Researcher: What is the target, and where on it does the binder sit?

Modeller: It is a MoaD/ThiS family protein from Actinomycetes, possibly a single domain of it. The binder, a nanobody, sits where a strand and its flanking loops run beside a helix. Every structure and binding effect here is computed, and none is measured.

Researcher: The target sequence is MSKTVLMRYFAGIADTAGISQETVELSPDATVADLANTLSALHGEQFRLNLAVCALISSGRRLQDDDPLLDGAEIDALPPFAGG

The starting nanobody is EVQLVESGGGLVEAGGSLRLSCVASGLTYRIILMAWFRQVPGQEREFVSHINVKSGSTYYADSVKGRFTISRDNAKNAMYLQMNELKPDDTAVYYCAAHLARRGPGDDLTVKLFWGQGTQVTVSS

Folding the sequences together gives this model.
């Protein structure tokens, strides 16, 4: 009925989240955008803005907003090179 | 444990209105987001609407935008879906869903998804 992903946060996005990793249970049809909405509801508006500029990487591939999520996916949130 | 109980479904003529309720109980978790989904037998469950519990921000699927309104009563841990201008295509079982957060063992944070049992909405022509 549901699926679970492991989020791992790096650099400044970990500071904004207040943790380095977490597990998130989602509906079976959830996309990357749905995950981002759930995380933003959990962590607040500043996190939402910071997450929006991160690359989301799973199994060596960069994820797009409309990509489906696989049960058991491990997703790294990496901030952009430009720093900022 | 955690339970979500929907109510307010029924039979209504096209153009009519219904108001669905979802009440959360047994909370050992913090509610962060509540949502409505619907499902027609033989089809995938379809997103209808969600509400961010803290901010109050709402979002709607295009098929219901302008006709449905999601709202929440923070004091009662209740969520509502006001459904106006109902069409036969709105016929489905409507499910309440919620994302809840808690600290797990070792100070890990987890977000779990809970579903209600569903309430039938039937719109006749």
């Amino acid at each position: 009925m549901s699926k679970t992903v492991l989020m791992r946060y790096f650099a400044g996005i970990a500071d904004t989240a207040g943790i380095s990793q977490e597990t998130v249970e989602l509906s079976p049809d959830a996309t990357v955008a749905d995950l981002a909405n759930t995380l933003s509801a959990l962590h607040g508006e500043q996190f939402r803005l910071n997450l929006a500029v991160c690359a989301l990487i799973s199994s060596g591939r960069r994820l797009q907003d409309d990509d489906p999520l696989l049960d058991g996916a491990e997703i790294d949130a990496l901030p952009p090179f430009a720093g900022g | 444990e955690v339970q979500l109980v929907e109510s307010g479904g029924g039979l209504v003529e096209a153009g009519g209105s219904l108001r669905l309720s979802c009440v959360a109980s047994g909370l050992t978790y913090r509610i962060i987001l509540m949502a409505w989904f619907r499902q027609v037998p033989g089809q995938e469950r379809e997103f209808v609407s969600h509400i961010n519990v803290k901010s109050g921000s709402t979002y709607y699927a295009d098929s219901v935008k302008g006709r449905f309104t999601i709202s929440r009563d923070n004091a009662k841990n209740a969520m509502y879906l006001q459904m106006n201008e109902l069409k036969p295509d709105d016929t489905a079982v409507y499910y309440c869903a919620a994302h809840l957060a808690r600290r797990g063992p070792g100070d890990d944070l987890t977000v779990k998804l809970f579903w209600g049992q569903g309430t039938q909405v039937t719109v006749s022509s």

Numbering is sequential along each chain, with no antibody scheme. How does the starting design meet the site?

Modeller: The target's strand spans Q21 to L26, and its helix presents N37, T38, A41 and L42. The binder's CDR3 loop runs along the strand, with V111 and L113 hydrogen-bonding to it through their backbone. CDR1 and CDR2 rest against the helix. Each candidate is compared with the incumbent, the best design so far.

Researcher: What does L109N, in the binder's CDR3, do?

Modeller: Predicted affinity increases, and this candidate becomes the incumbent. Leucine lies against the target's I19 and L42. Asparagine gives up L42 but keeps I19, hydrogen-bonds to E22 and pairs backbone to backbone with T23. The binder's R103 also reaches I19. A small amide seems to suit this spot because it can satisfy a polar neighbour while the main chain settles against the strand.

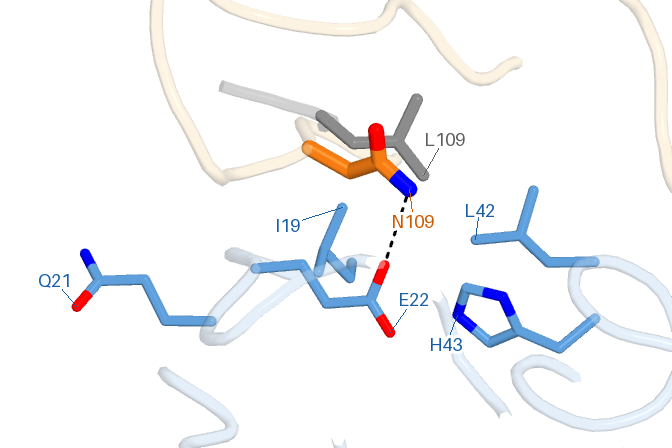
L109N is shown near the target's I19, E22 and L42, with the old side chain gray, the new one orange and target residues blue. Here and below, any dashes link polar atoms that lie close in one sampled model; the text goes by what most predictions agree on, which may be fewer bonds.

Researcher: And R103T with D107G, both in CDR3?

Modeller: That candidate ranks worse, so the incumbent stays. Both original residues touch the target's I19, and D107 also hydrogen-bonds to S20. Glycine removes the aspartate side chain and adds flexibility, while threonine has less reach than arginine. Either could matter, but the variant cannot be placed reliably.

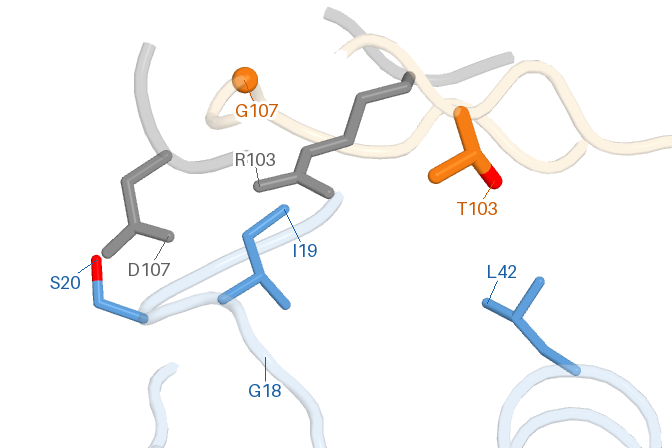
D107G and R103T are shown with the target's G18, I19, S20 and L42.

Researcher: What about L33K in CDR1, together with V111A in CDR3?

Modeller: It is a large predicted loss, and no dependable pose emerges. In the incumbent, L33 touches the target's A41, while V111 lies against V24 and pairs with the backbone of T23 and E25. Lysine brings charge to a nonpolar contact and alanine offers less bulk. Both are plausible costs, and they cannot be separated here.

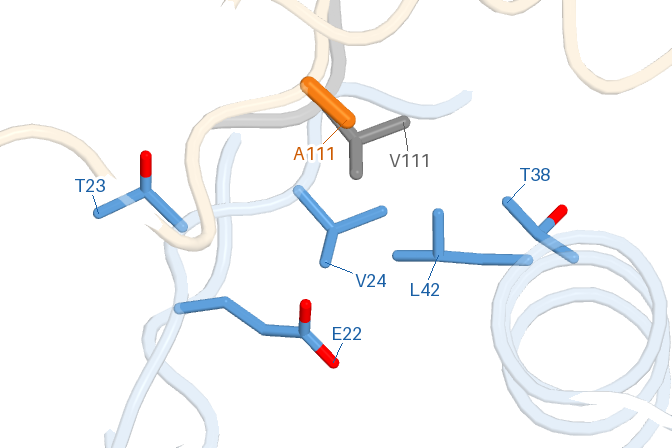
V111A, laid onto the earlier design's pose, is shown near the target's T23, V24 and L42.

Researcher: How do two tyrosines fare, R103Y and V111Y?

Modeller: Computed binding goes down sharply. The binder's R103 normally meets the target's I19, and V111 meets V24. An aromatic ring may be too large for the space beside V24, but the variant's placement is uncertain and the change at 103 could contribute.

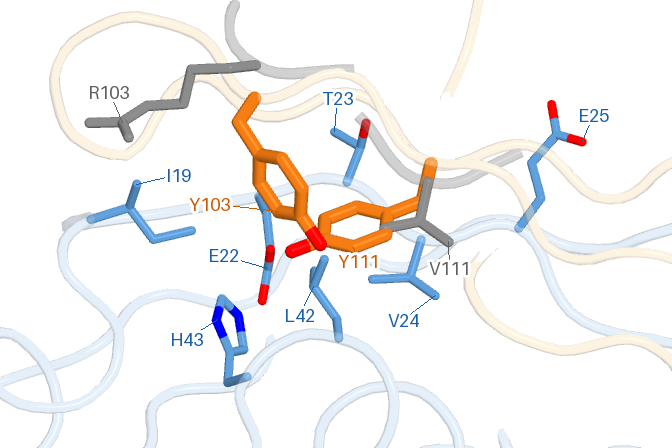
V111Y and R103Y, laid onto the earlier design's pose, are shown with target residues including I19, V24 and L42.

Researcher: What happens with K54R in CDR2?

Modeller: Predicted affinity is essentially unchanged, and the incumbent keeps its lysine. Neither side chain makes lasting contact with the target, which fits a swap of positive residues having little effect.

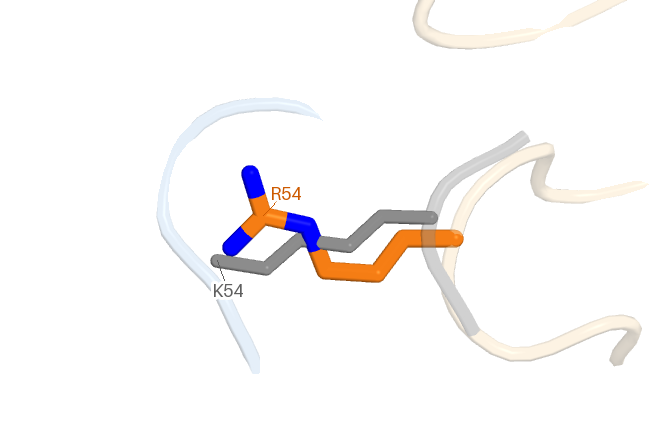
K54R is shown with no target residue close enough to be drawn.

Researcher: And T110I, in CDR3?

Modeller: It is predicted to diminish binding, so threonine stays. The mutation trades a hydroxyl for more hydrocarbon, but both residues only graze the target's T23. The contacts do not explain the loss.

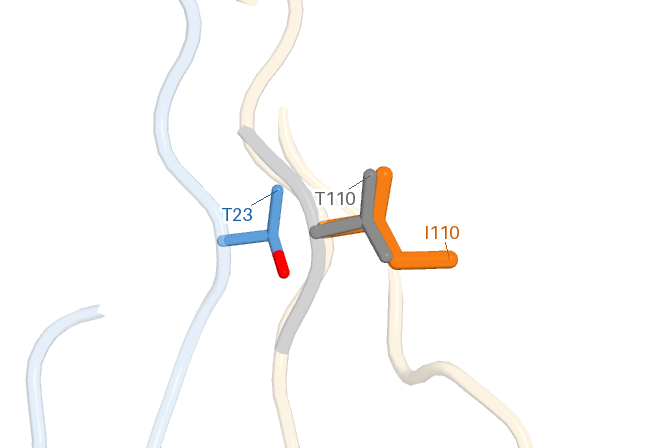
T110I is shown beside the target's T23.

Researcher: What does N52M do in CDR2?

Modeller: Predicted affinity decreases steeply. The binder's N52 rests against A41 on the target's helix, whereas the methionine variant finds no convincing position. A longer, nonpolar side chain may fit poorly where the loop approaches the helix.

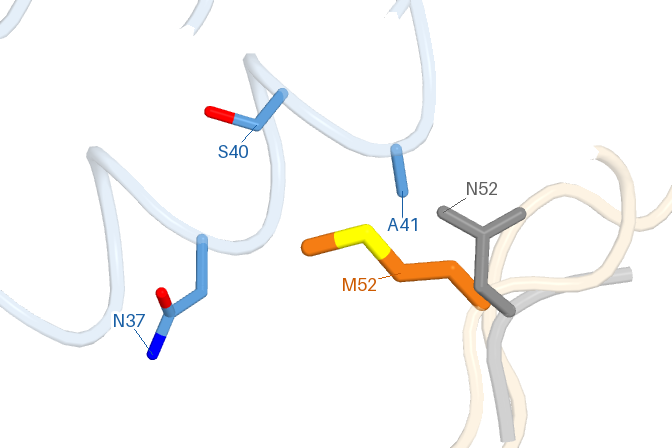
N52M is shown with the target's N37, S40 and A41.

Researcher: How about D108T with V111I, both in CDR3?

Modeller: The pair is predicted to boost binding, and both mutations enter the incumbent. T108 touches the target's Q21 as aspartate does, but without the negative charge. I111 keeps the backbone pairing with T23 and E25 and the contact with V24, and also reaches T38 and L42. The binder's A101 meets L42 too. Isoleucine's extra carbon plausibly fills space between strand and helix, although neither mutation can take the credit alone.

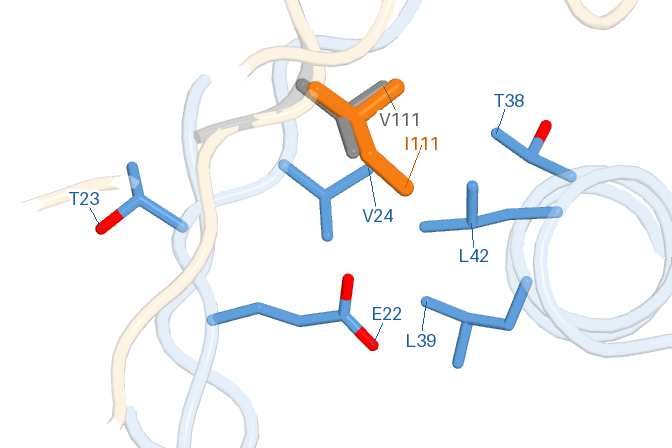
V111I is shown among the target's T23, V24, T38 and L42.

Researcher: What comes of S55D in CDR2 with N109V in CDR3?

Modeller: This candidate ranks far worse, and its pose is unreliable. The binder's S55 has no persistent target contact. N109, by now, pairs with the backbone of the target's Q21 and T23 and hydrogen-bonds to E22. Valine has no amide to offer, which makes it the likelier cause, though the added charge at 55 is not ruled out.

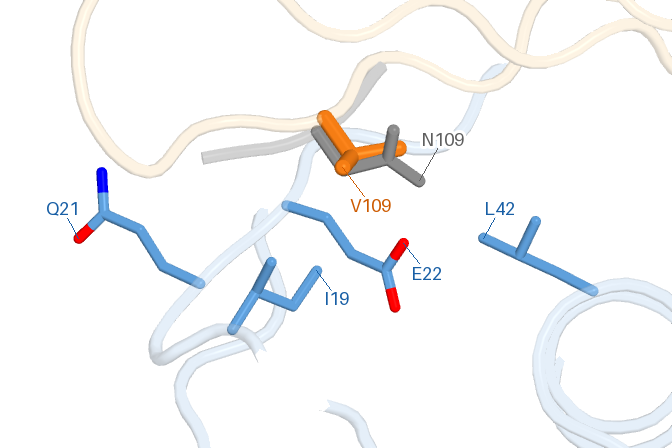
N109V is shown with the target's I19, Q21, E22 and L42.

Researcher: What does T110I do in the present incumbent?

Modeller: This time computed binding goes up, and the mutation is carried forward. Position 110 still only brushes the target's T23, and the binder's I111 loses its contact with T38, so the contacts offer no explanation. What differs from the earlier attempt is that T108 and I111 are present. Isoleucine favours extended backbone and may suit this version of the loop. A mutation's effect can depend on its neighbours.

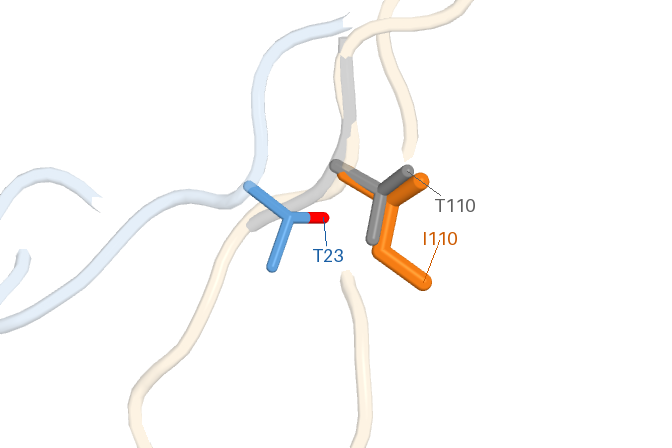
T110I is shown next to the target's T23.

Researcher: And I110L at that same position?

Modeller: Predicted affinity decreases greatly, and isoleucine stays. Leucine actually makes fuller contact with the target's T23, while the binder's framework residue F37 loses touch with S27. Isoleucine branches at the carbon next to the backbone and leucine branches farther out, so the loop's shape may matter more here than the added contact.

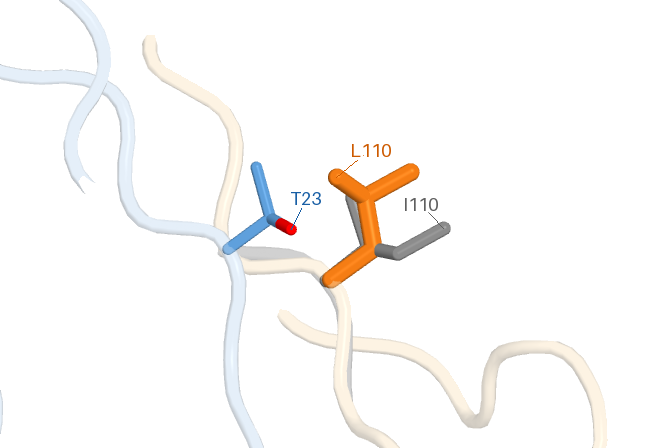
I110L is shown with the target's T23.

Researcher: What about D107E in CDR3?

Modeller: The result is a predicted loss. Aspartate lies against the target's I19 and S20, hydrogen-bonds to S20, and pairs with the backbone of S20 and Q21. Glutamate loses those bonds and merely skims I19 and Q21. The binder's R103 also leaves I19, although N109 gains L42. Since the charge is the same, the extra length probably spoils a close fit.

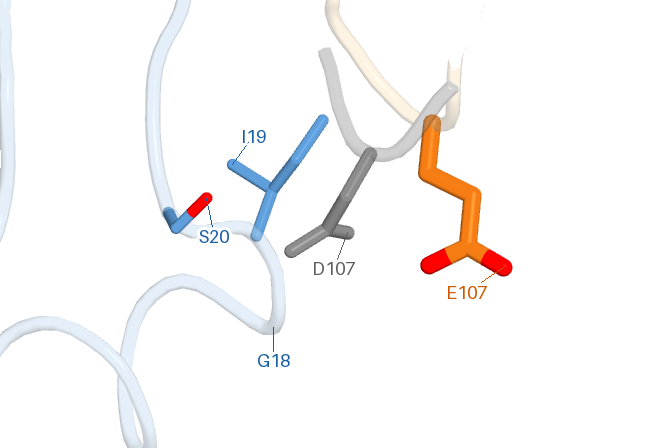
D107E is shown beside the target's G18, I19 and S20.

Researcher: How does N52L fare in CDR2?

Modeller: It ranks worse than the incumbent. Leucine still touches the target's A41, but the binder's F37 loses S27, so the contacts give no clear local cause. Taken with methionine, it suggests that this position prefers the compact, polar asparagine to a larger hydrophobic residue.

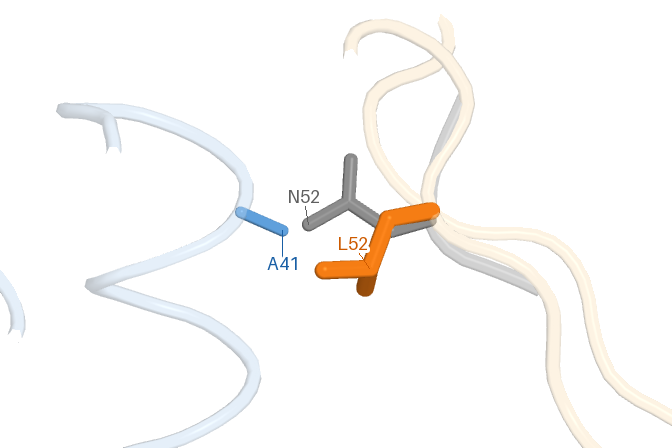
N52L is shown next to the target's A41.

Researcher: And N109I, back in CDR3?

Modeller: It is predicted to diminish binding severely. Isoleucine keeps the target's I19 and the backbone pairing with T23, and it gains L42, but the hydrogen bond to E22 and the pairing with Q21 disappear. Elsewhere in the binder, I111 regains T38, while A101 leaves L42 and both R103 and D107 leave I19. The new hydrophobic contacts apparently cannot repay the lost polar ones and the disturbance along the loop.

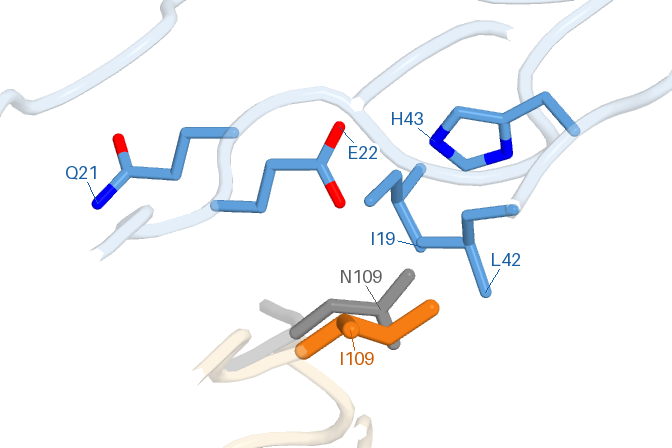
N109I is shown with the target's I19, Q21, E22 and L42.

Researcher: What about N109L, restoring the starting residue?

Modeller: Computed binding goes a long way down, and the variant has no trustworthy pose. Like valine and isoleucine, leucine lacks a side chain that can hydrogen-bond to the target's E22. Every comparison at 109 favours asparagine, which points to its amide as the useful feature.

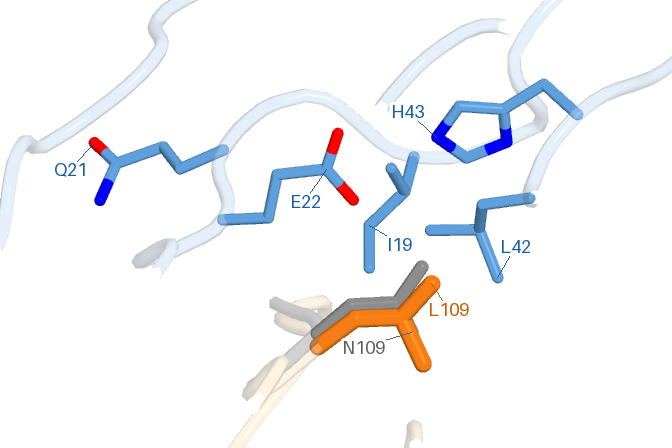
N109L is shown near the target's I19, Q21, E22 and L42.

Researcher: What do I111L and K112R do together in CDR3?

Modeller: Predicted affinity decreases. Leucine keeps the backbone pairing and the contacts with the target's V24 and L42. Arginine forms a salt bridge with E25, which lysine hardly reaches. However, the binder's F37 loses S27, and its E44 comes close to the target's D29, putting like charges together. That repulsion or leucine's different shape may outweigh the salt bridge, but neither mutation can be singled out.

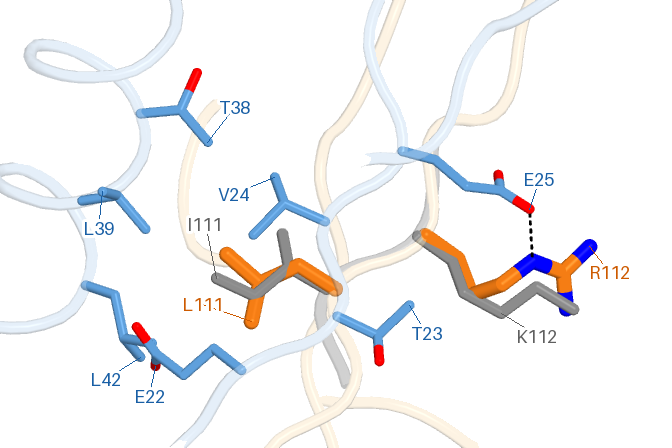
I111L and K112R are shown with target residues including V24, E25 and L42.

Researcher: And I110L combined with I111N?

Modeller: That is a heavy predicted loss, with no credible placement on the target. Asparagine would put a polar group where I111 meets the target's nonpolar V24 and L42. But I110L is already very costly alone, so this says little about asparagine itself.

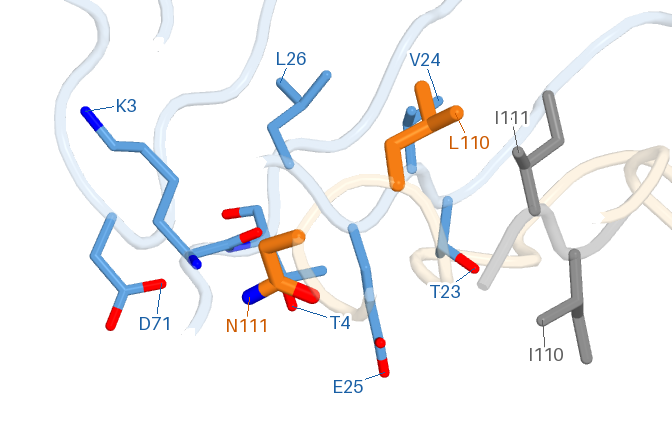
I111N and I110L, laid onto the earlier design's pose, are shown with target residues including T23, V24 and E25.

Researcher: What does L33S do in CDR1?

Modeller: The candidate ranks worse, and leucine stays. L33 rests against the target's A41, which serine scarcely reaches. The small, polar replacement probably leaves that nonpolar part of the helix less well covered.

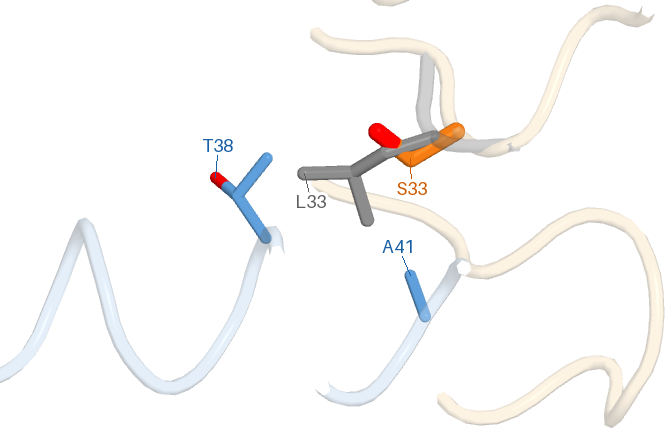
L33S is shown with the target's T38 and A41.

Researcher: Which design is best overall?

Modeller: The incumbent carrying D108T, L109N, T110I and V111I, all in CDR3. It ranks far better than the start, although its predicted interface is only moderately confident.

Its sequence is EVQLVESGGGLVEAGGSLRLSCVASGLTYRIILMAWFRQVPGQEREFVSHINVKSGSTYYADSVKGRFTISRDNAKNAMYLQMNELKPDDTAVYYCAAHLARRGPGDTNIIKLFWGQGTQVTVSS

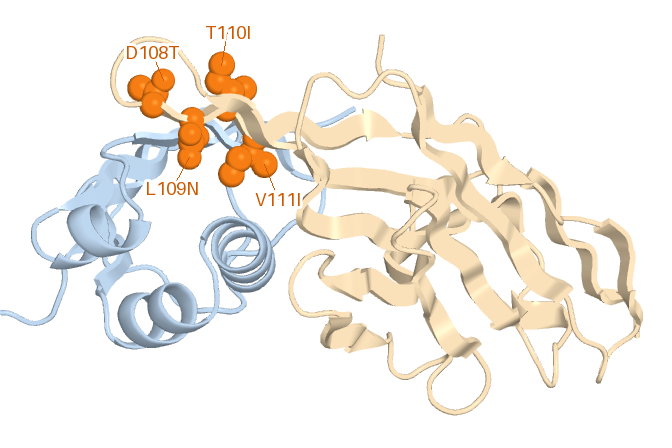
The whole final complex is shown with the target pale blue, the binder pale orange and the side chains that differ from the start as orange spheres.

Researcher: So what does this target want from a binder?

Modeller: The predictions favour a CDR3 that pairs its backbone with the target from S20 to E25, through binder positions 107, 109, 111 and 113. They favour short, polar side chains at the start of that stretch: aspartate at 107 for the target's S20, and asparagine at 109 for E22. At 111 they favour a medium-sized hydrophobic residue against V24 and L42. The best design has isoleucine there and threonine at 108, though their contributions are not separated. With those in place, isoleucine is preferred at 110. Against the target's A41, the binder does best keeping leucine at 33 and asparagine at 52.

The predictions argue against lengthening 107, hydrophobic residues at 109, larger nonpolar residues at 52, leucine at 110 and serine at 33. Tiny, aromatic or polar residues at 111 are also suspect, though they appear only alongside other mutations. An added contact or salt bridge is no guarantee of a predicted gain, and the favoured designs are those that keep the loop's hydrogen bonds to the target intact.